A phenylalanine on one helix of the target, a bacterial ACB domain-containing protein, lay against three side chains of the starting minibinder. Around it the site offered two methionines, several aliphatic residues, an asparagine and a few charged groups. All structures and effects on binding described here were computed with a model, and none was measured.

The target had the sequence: MSLQEQFNQAQADSKNLSERPDNMTLLKIYALFKQGSSGDVTGERPGMTDFVARAKYDAWAGLKGTSQEEAQQQYVDLIEELKG

The 93-residue binder began as: SNVVSEEDKEDVRELIRLLKKLLAAGILKEDEMIGILFLVEKLQEILAGELGEKELSEIVEALYRFFKKDYANYSEDVEELLRVLERMRRRRQ

In silico complex, binder last:
Amino acid sequence: MSLQEQFNQAQADSKNLSERPDNMTLLKIYALFKQGSSGDVTGERPGMTDFVARAKYDAWAGLKGTSQEEAQQQYVDLIEELKG
Amino acid sequence: SNVVSEEDKEDVRELIRLLKKLLAAGILKEDEMIGILFLVEKLQEILAGELGEKELSEIVEALYRFFKKDYANYSEDVEELLRVLERMRRRRQ
């Protein structure tokens, strides 16, 4: 299976985990997915009035400089870990 | 200036207590819990003197709008949270 195929499969698997990950792990899952699918963070940092979006932006921004390939691998590894 | 009053710091401590209680109660959606944890972190930075009145004012408005819109009357803890936020908002009028 190619890394892209593994990445796509991991995304599907992330929606069927037997136990819900804690909130920090959920944010890491989100950030790795965005970095792997879209690369470095783009757009303006959301304001405090949209604090959910701001938190998610900051988590994605924290991965700036990680290649899409490396982020995809980390995403796959994290989802496999969470599956057990 | 960006100085946070002692009265506001007392309220910030109460906000943090109530928000942690609501996070533990599981009434929030996944994305909402992430956002609330982010704001708790910012409130702690305010108590540490790393953030100030400008940031506090923004957080108070964001929390008030969030809980008033979708969570008003959800529990006694939300009602108490809104009372704290309203009194902080009034001080900024």

That phenylalanine, Phe51, met Ile36 and Leu39 from the binder's second helix and Phe66 from its third. Every mutation was made in the binder, and each design was built on and compared with the best one so far, called the template.

The first design changed phenylalanine 66 to valine, shrinking the third helix's contact with the target's Phe51. The modelled interface deteriorated sharply, and the binder could no longer be placed with confidence. Valine was probably too short to replace a contact between two aromatic rings.

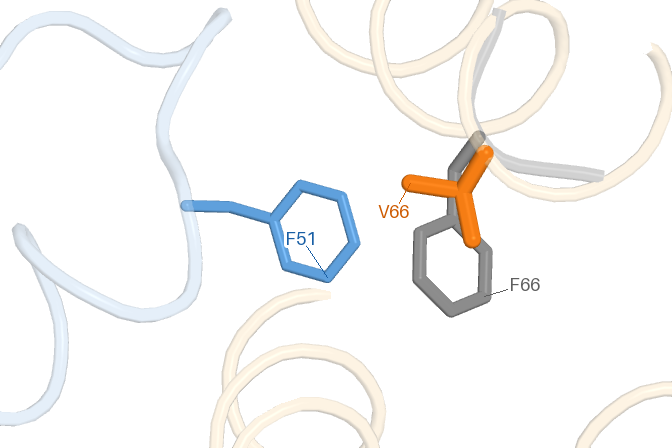
Phenylalanine 66 to valine, overlaid on the template's pose, with the old side chain in gray, the new one in orange and the target's Phe51 in blue. Dashes in these pictures mark polar contacts in a single prediction; the text follows the consensus of the predictions, so the two can differ.

Phenylalanine 38 to tryptophan enlarged a second-helix residue that rested on the target's Arg54 and Ala55. The modelled interface improved, and this design became the template. Trp38 kept both contacts and also reached the target's Met48, suggesting that the broader indole covered nonpolar surface that a single ring had missed.

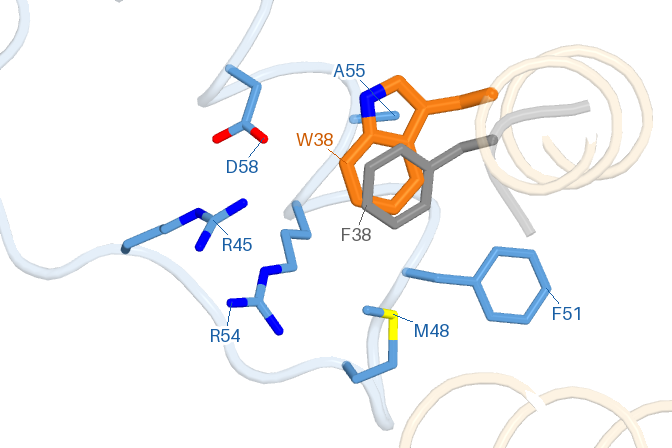
Phenylalanine 38 to tryptophan, among target residues including Met48, Arg54 and Ala55.

On the third helix, glutamate 58 to isoleucine replaced an acidic side chain lying against the target's Met48. The mutation was expected to hurt. Ile58 still touched Met48, and the binder's Trp38 gained a hydrogen bond to the target's Asp58, but the binder's Ala62 lost its contact with Met48. A branched, uncharged residue may have fitted poorly at a spot close to the target's positive Arg54.

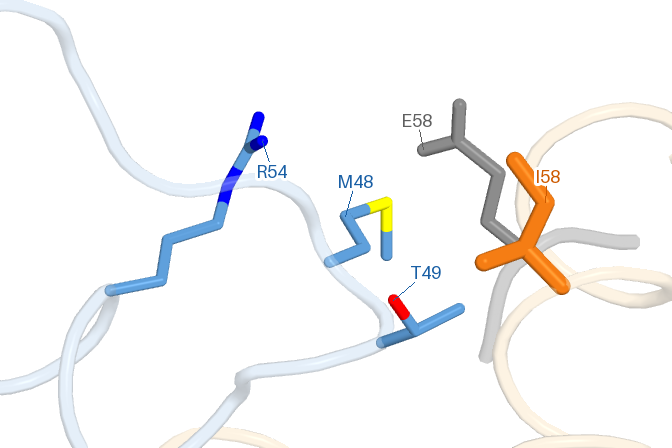
Glutamate 58 to isoleucine, with the target's Met48, Thr49 and Arg54.

Glutamate 58 to leucine was then combined with alanine 62 to aspartate, altering two third-helix contacts with the target's Met48. The pair was expected to hurt badly, and no reliable arrangement of the complex emerged. Pressing a carboxylate against methionine could be costly, although the loss of Glu58 may have contributed as well.

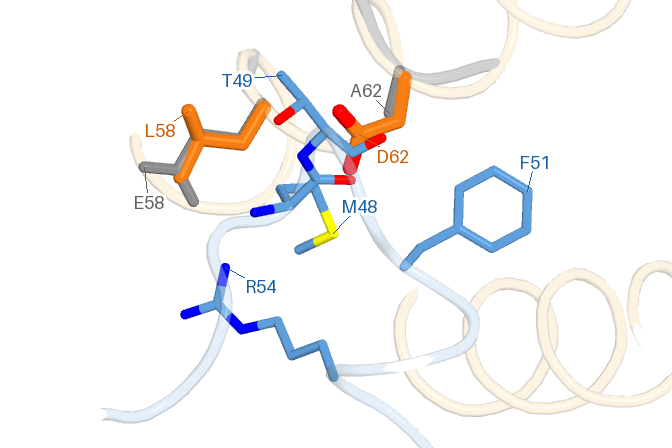
Glutamate 58 to leucine and alanine 62 to aspartate, overlaid on the template's pose near the target's Met48, Thr49, Phe51 and Arg54.

Leucine 39 to alanine and phenylalanine 66 to methionine together changed two of the residues around the target's Phe51. A steep deterioration of the modelled interface followed, leaving the binder's position uncertain. One mutation removed bulk and the other a ring, which plausibly opened the hydrophobic pocket holding Phe51, though their shares could not be separated.

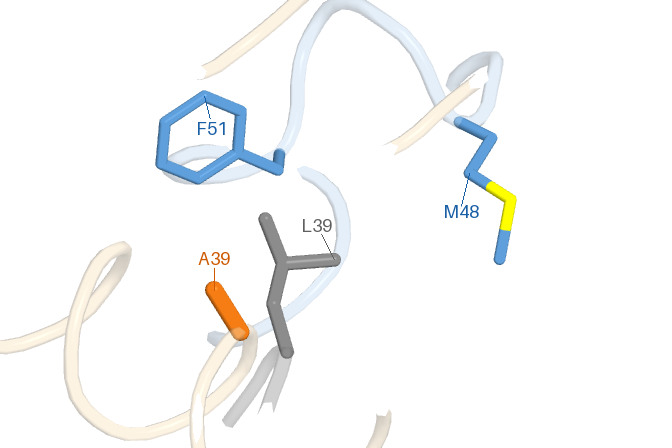
Leucine 39 to alanine, with the target's Met48 and Phe51.

Arginine 65 to alanine trimmed a third-helix side chain that only grazed the target's Thr49. The modelled interface was essentially unchanged, and the template was retained. Ala65 made no lasting contact with the target, so the arginine had apparently contributed little.

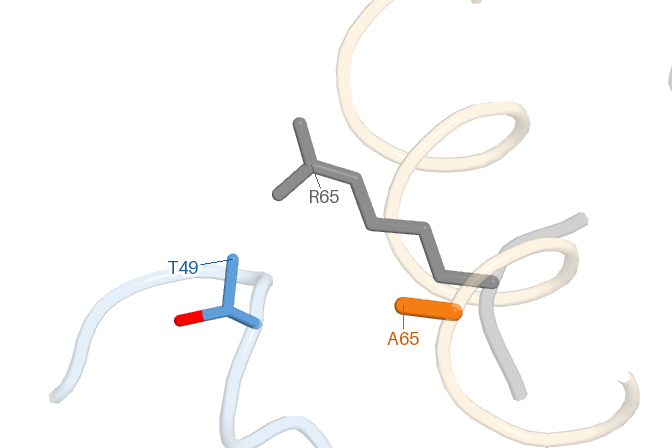
Arginine 65 to alanine, beside the target's Thr49.

The next design paired aspartate 31 to glutamate with glycine 35 to methionine on the second helix. Asp31 had touched the target's Val52 and formed a salt bridge with its Lys56, while Gly35 had brushed its Phe51 and Val52. The modelled interface deteriorated severely, with no dependable placement of the binder. Methionine may have found no room where glycine allowed a close approach, or the longer acid may have misaligned the salt bridge.

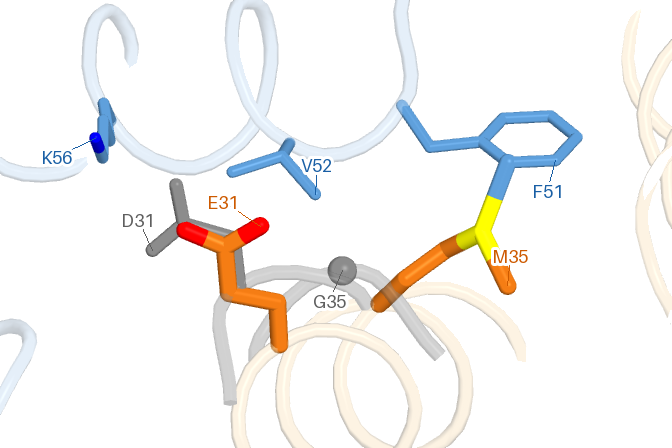
Aspartate 31 to glutamate and glycine 35 to methionine, with the target's Phe51, Val52 and Lys56.

Leucine 39 to isoleucine, at a contact with the target's Phe51, was accompanied by glutamate 79 to arginine, at a fourth-helix position with no regular partner on the target. Together they were expected neither to help nor to hurt, and the template stood. Ile39 still met Phe51 and Arg79 stayed out of the interface, suggesting that position 39 accepted another hydrophobic residue of equal size.

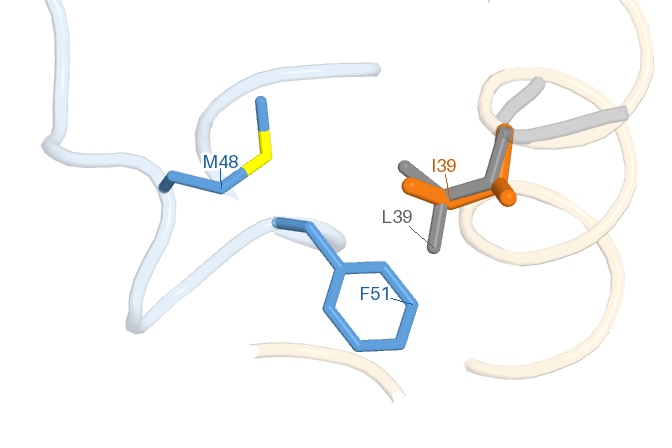
Leucine 39 to isoleucine, with the target's Met48 and Phe51.

Aspartate 31 to valine removed the acid paired with the target's Lys56, while isoleucine 34 to tryptophan, in the same design, enlarged a second-helix residue nestled against the target's Asn23, Leu26 and Leu27. The combination was expected to hurt greatly, and the complex lost its well-defined geometry. Either the missing salt bridge or crowding by the indole could have been responsible.

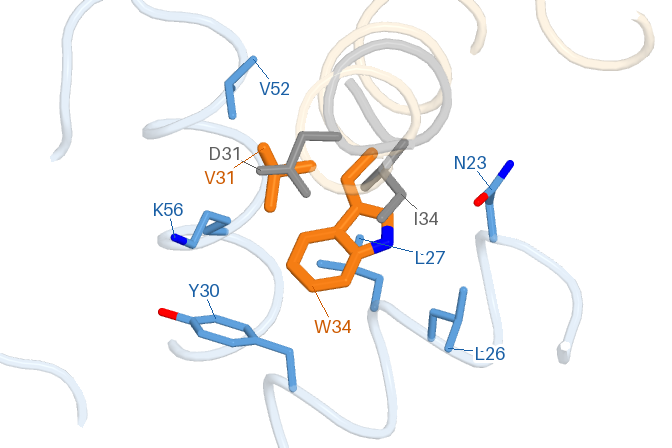
Aspartate 31 to valine and isoleucine 34 to tryptophan, with target residues including Asn23, Leu26, Leu27 and Lys56.

Glutamate 58 to phenylalanine and isoleucine 59 to valine altered adjacent residues that both lay on the target's Met48. Here the modelled interface deteriorated markedly, and no convincing docked position remained. Trading the acid for a bulky ring while shortening its neighbour may have spoiled the fit around Met48, but neither mutation was tested alone.

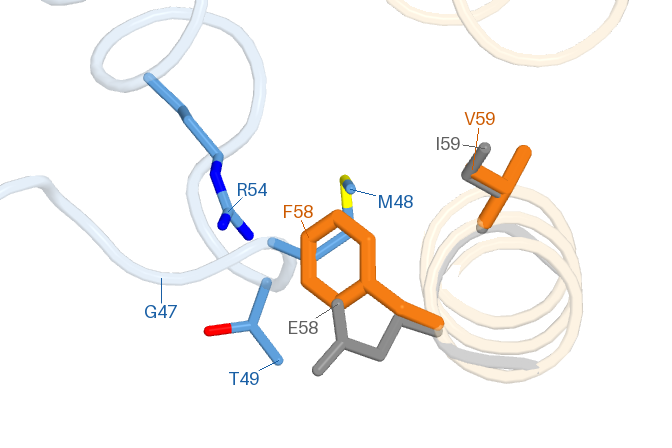
Glutamate 58 to phenylalanine and isoleucine 59 to valine, overlaid on the template's pose near the target's Gly47, Met48, Thr49 and Arg54.

Leucine 37 to serine was made together with leucine 39 to isoleucine; in the template, these second-helix leucines touched the target's Met24 and Phe51, respectively. The modelled interface improved greatly, and both mutations joined Trp38 in a new template. Ser37 lay against the target's Asn23 and hydrogen-bonded to it, while Ile39 stayed on Phe51. The binder's Trp38 and Glu41 gained contacts with the target's Leu27 and Met24, respectively, and its Glu30 left the target's Leu26. Since Ile39 had appeared in a neutral design, serine was the likelier cause, though it was not isolated. Its small polar side chain may have let the helix settle closer.

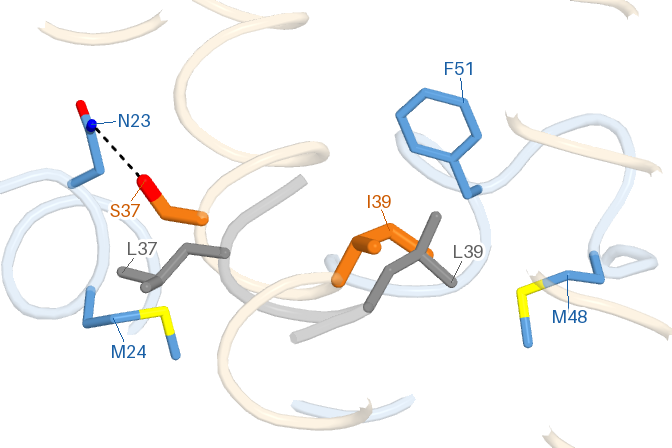
Leucine 37 to serine and leucine 39 to isoleucine, with the target's Asn23, Met24, Met48 and Phe51.

Glutamate 30 to aspartate shortened a second-helix residue in marginal contact with the target's Arg20. The modelled interface held steady, and the mutation was not carried forward. Asp30 formed a salt bridge with Arg20, but the one between the binder's Glu58 and the target's Arg54 disappeared. The two changes may have cancelled, or neither bridge may have been worth much.

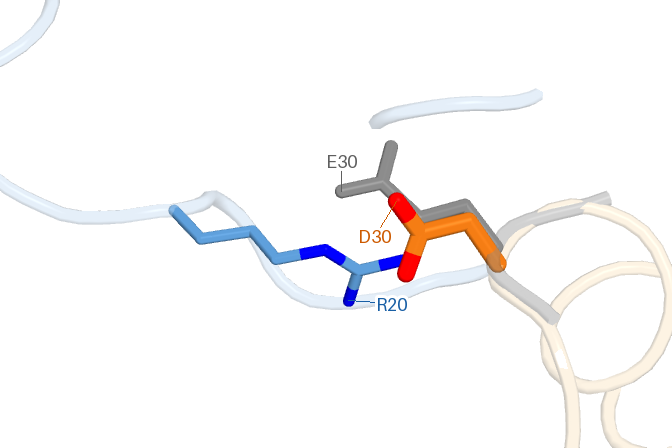
Glutamate 30 to aspartate, beside the target's Arg20.

Serine 37 to threonine added a methyl group to the residue hydrogen-bonded to the target's Asn23. This was expected to hurt. Thr37 preserved the bond and also touched the target's Met24, yet the binder's Trp38 lost contact with the target's Leu27. A hydroxyl alone therefore seemed insufficient, and extra bulk may have held the helix away, as leucine perhaps had.

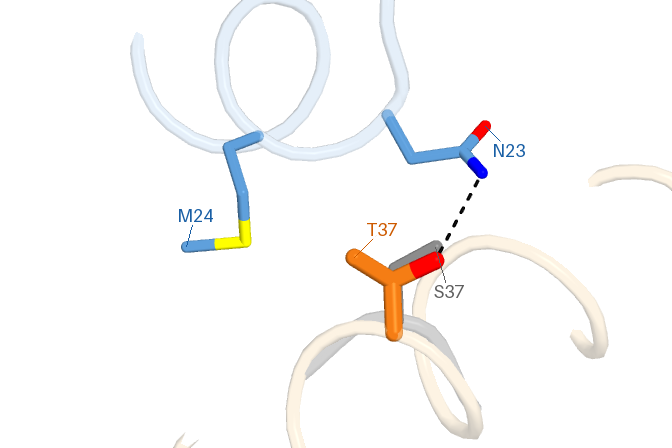
Serine 37 to threonine, with the target's Asn23 and Met24.

Glutamate 30 to tryptophan was coupled with isoleucine 39 to valine, changing a faint contact with the target's Arg20 and a firmer one with its Phe51. The modelled interface deteriorated substantially. Even so, Trp30 lay against the target's Arg20 and Leu26, Val39 still reached Phe51, and the binder's Met33 gained a backbone hydrogen bond to the target's Asn23. These contacts did not explain the decline.

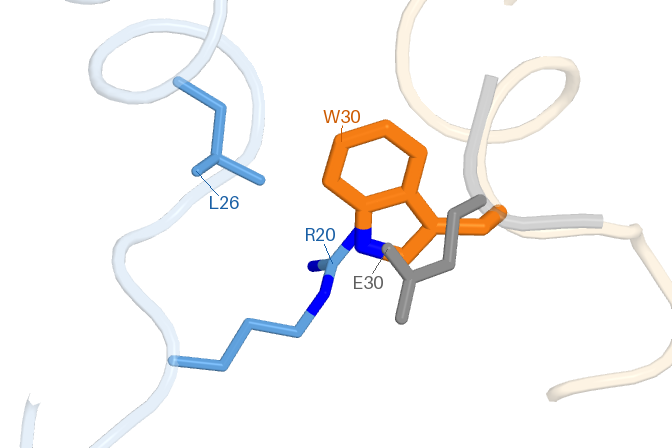
Glutamate 30 to tryptophan, with the target's Arg20 and Leu26.

Glutamate 58 to aspartate shortened the acid that touched the target's Met48 and formed a salt bridge with its Arg54. No appreciable effect was predicted, so the template kept glutamate. The aspartate retained the Met48 contact without the bridge. Set beside the isoleucine result, this suggested that acidic or polar character mattered more here than that particular ion pair.

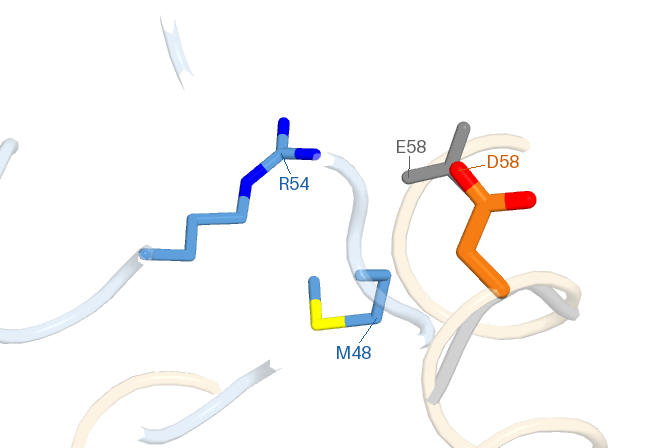
Glutamate 58 to aspartate, with the target's Met48 and Arg54.

Isoleucine 39 to glutamine placed an amide where a hydrocarbon had met the target's Phe51. The mutation was expected to hurt severely. Gln39 scarcely reached the ring, and the interface shifted: binder residues Trp38, Glu58 and Glu61 picked up the target's Ala59, Arg45 and Met48, respectively, while binder residues Asp31, Ile34 and Trp38 lost its Lys56, Leu26 and Met48. Nonpolar packing at position 39 thus appeared to hold the wider interface in place.

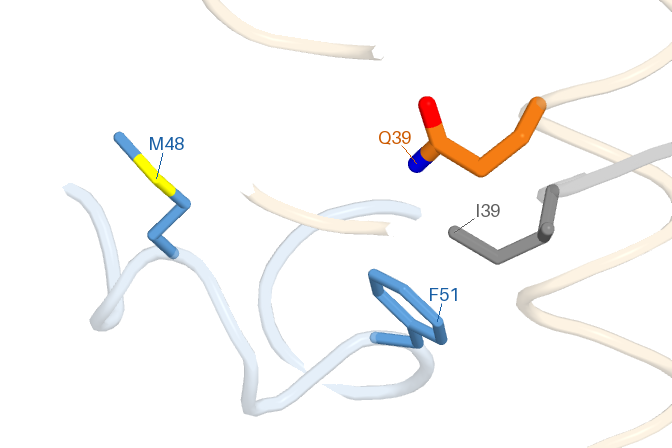
Isoleucine 39 to glutamine, with the target's Met48 and Phe51.

Isoleucine 36 to glutamate and glutamate 41 to phenylalanine changed second-helix residues that rested on the target's Phe51 and Met24, respectively. The modelled interface deteriorated heavily, and the binder had no trustworthy placement. A charge beside Phe51 was a plausible cause, although a clash from the new ring could not be excluded.

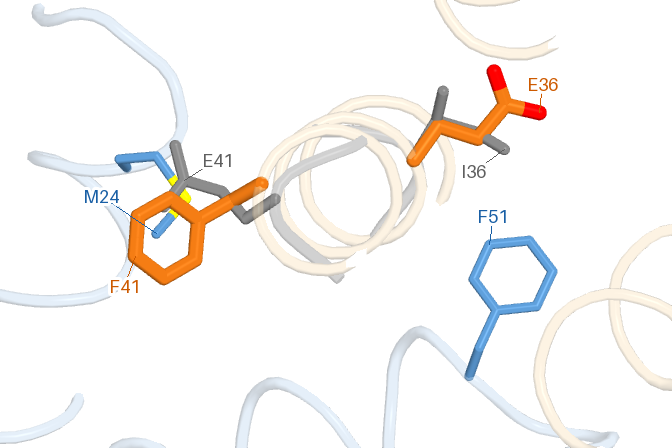
Isoleucine 36 to glutamate and glutamate 41 to phenylalanine, with the target's Met24 and Phe51.

The best design overall carried leucine 37 to serine, phenylalanine 38 to tryptophan and leucine 39 to isoleucine. Its interface was modelled with confidence and was greatly improved over that of the start.

Its sequence was: SNVVSEEDKEDVRELIRLLKKLLAAGILKEDEMIGISWIVEKLQEILAGELGEKELSEIVEALYRFFKKDYANYSEDVEELLRVLERMRRRRQ

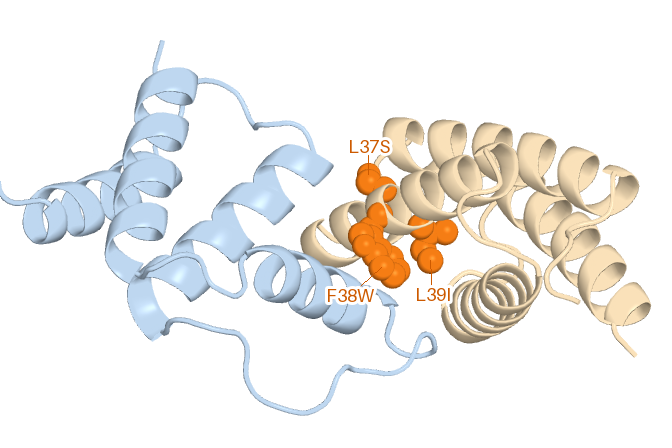
The whole final complex, with the target in pale blue, the binder in pale orange and the side chains that differ from the start as orange spheres.

Taken together, the predictions favored a binder that enclosed the target's Phe51 in hydrophobic side chains, with isoleucine at 36, isoleucine or leucine at 39 and phenylalanine at 66. They preferred tryptophan at 38, which in the best design spanned the target's Met24, Leu27, Met48, Arg54, Ala55 and Asp58, next to a small serine at 37 that hydrogen-bonded to the target's Asn23. Around the target's Met48, they favored an acid of either length at binder position 58. The binder's Ile59 and Ala62 completed that patch, while its Asp31 and Ile34 engaged the target's Lys56 and nearby leucines, respectively, although these four were varied only in pairs.

The predictions tolerated aspartate at 30, alanine at 65 and arginine at 79, but weighed against valine at 66, a polar amide at 39, added bulk at 37 and a hydrophobic replacement at 58. Less certainly, because the evidence came from paired mutations, they also disfavored charges at 36 or 62, smaller residues at 39, and large side chains at 30, 34, 35 or 41.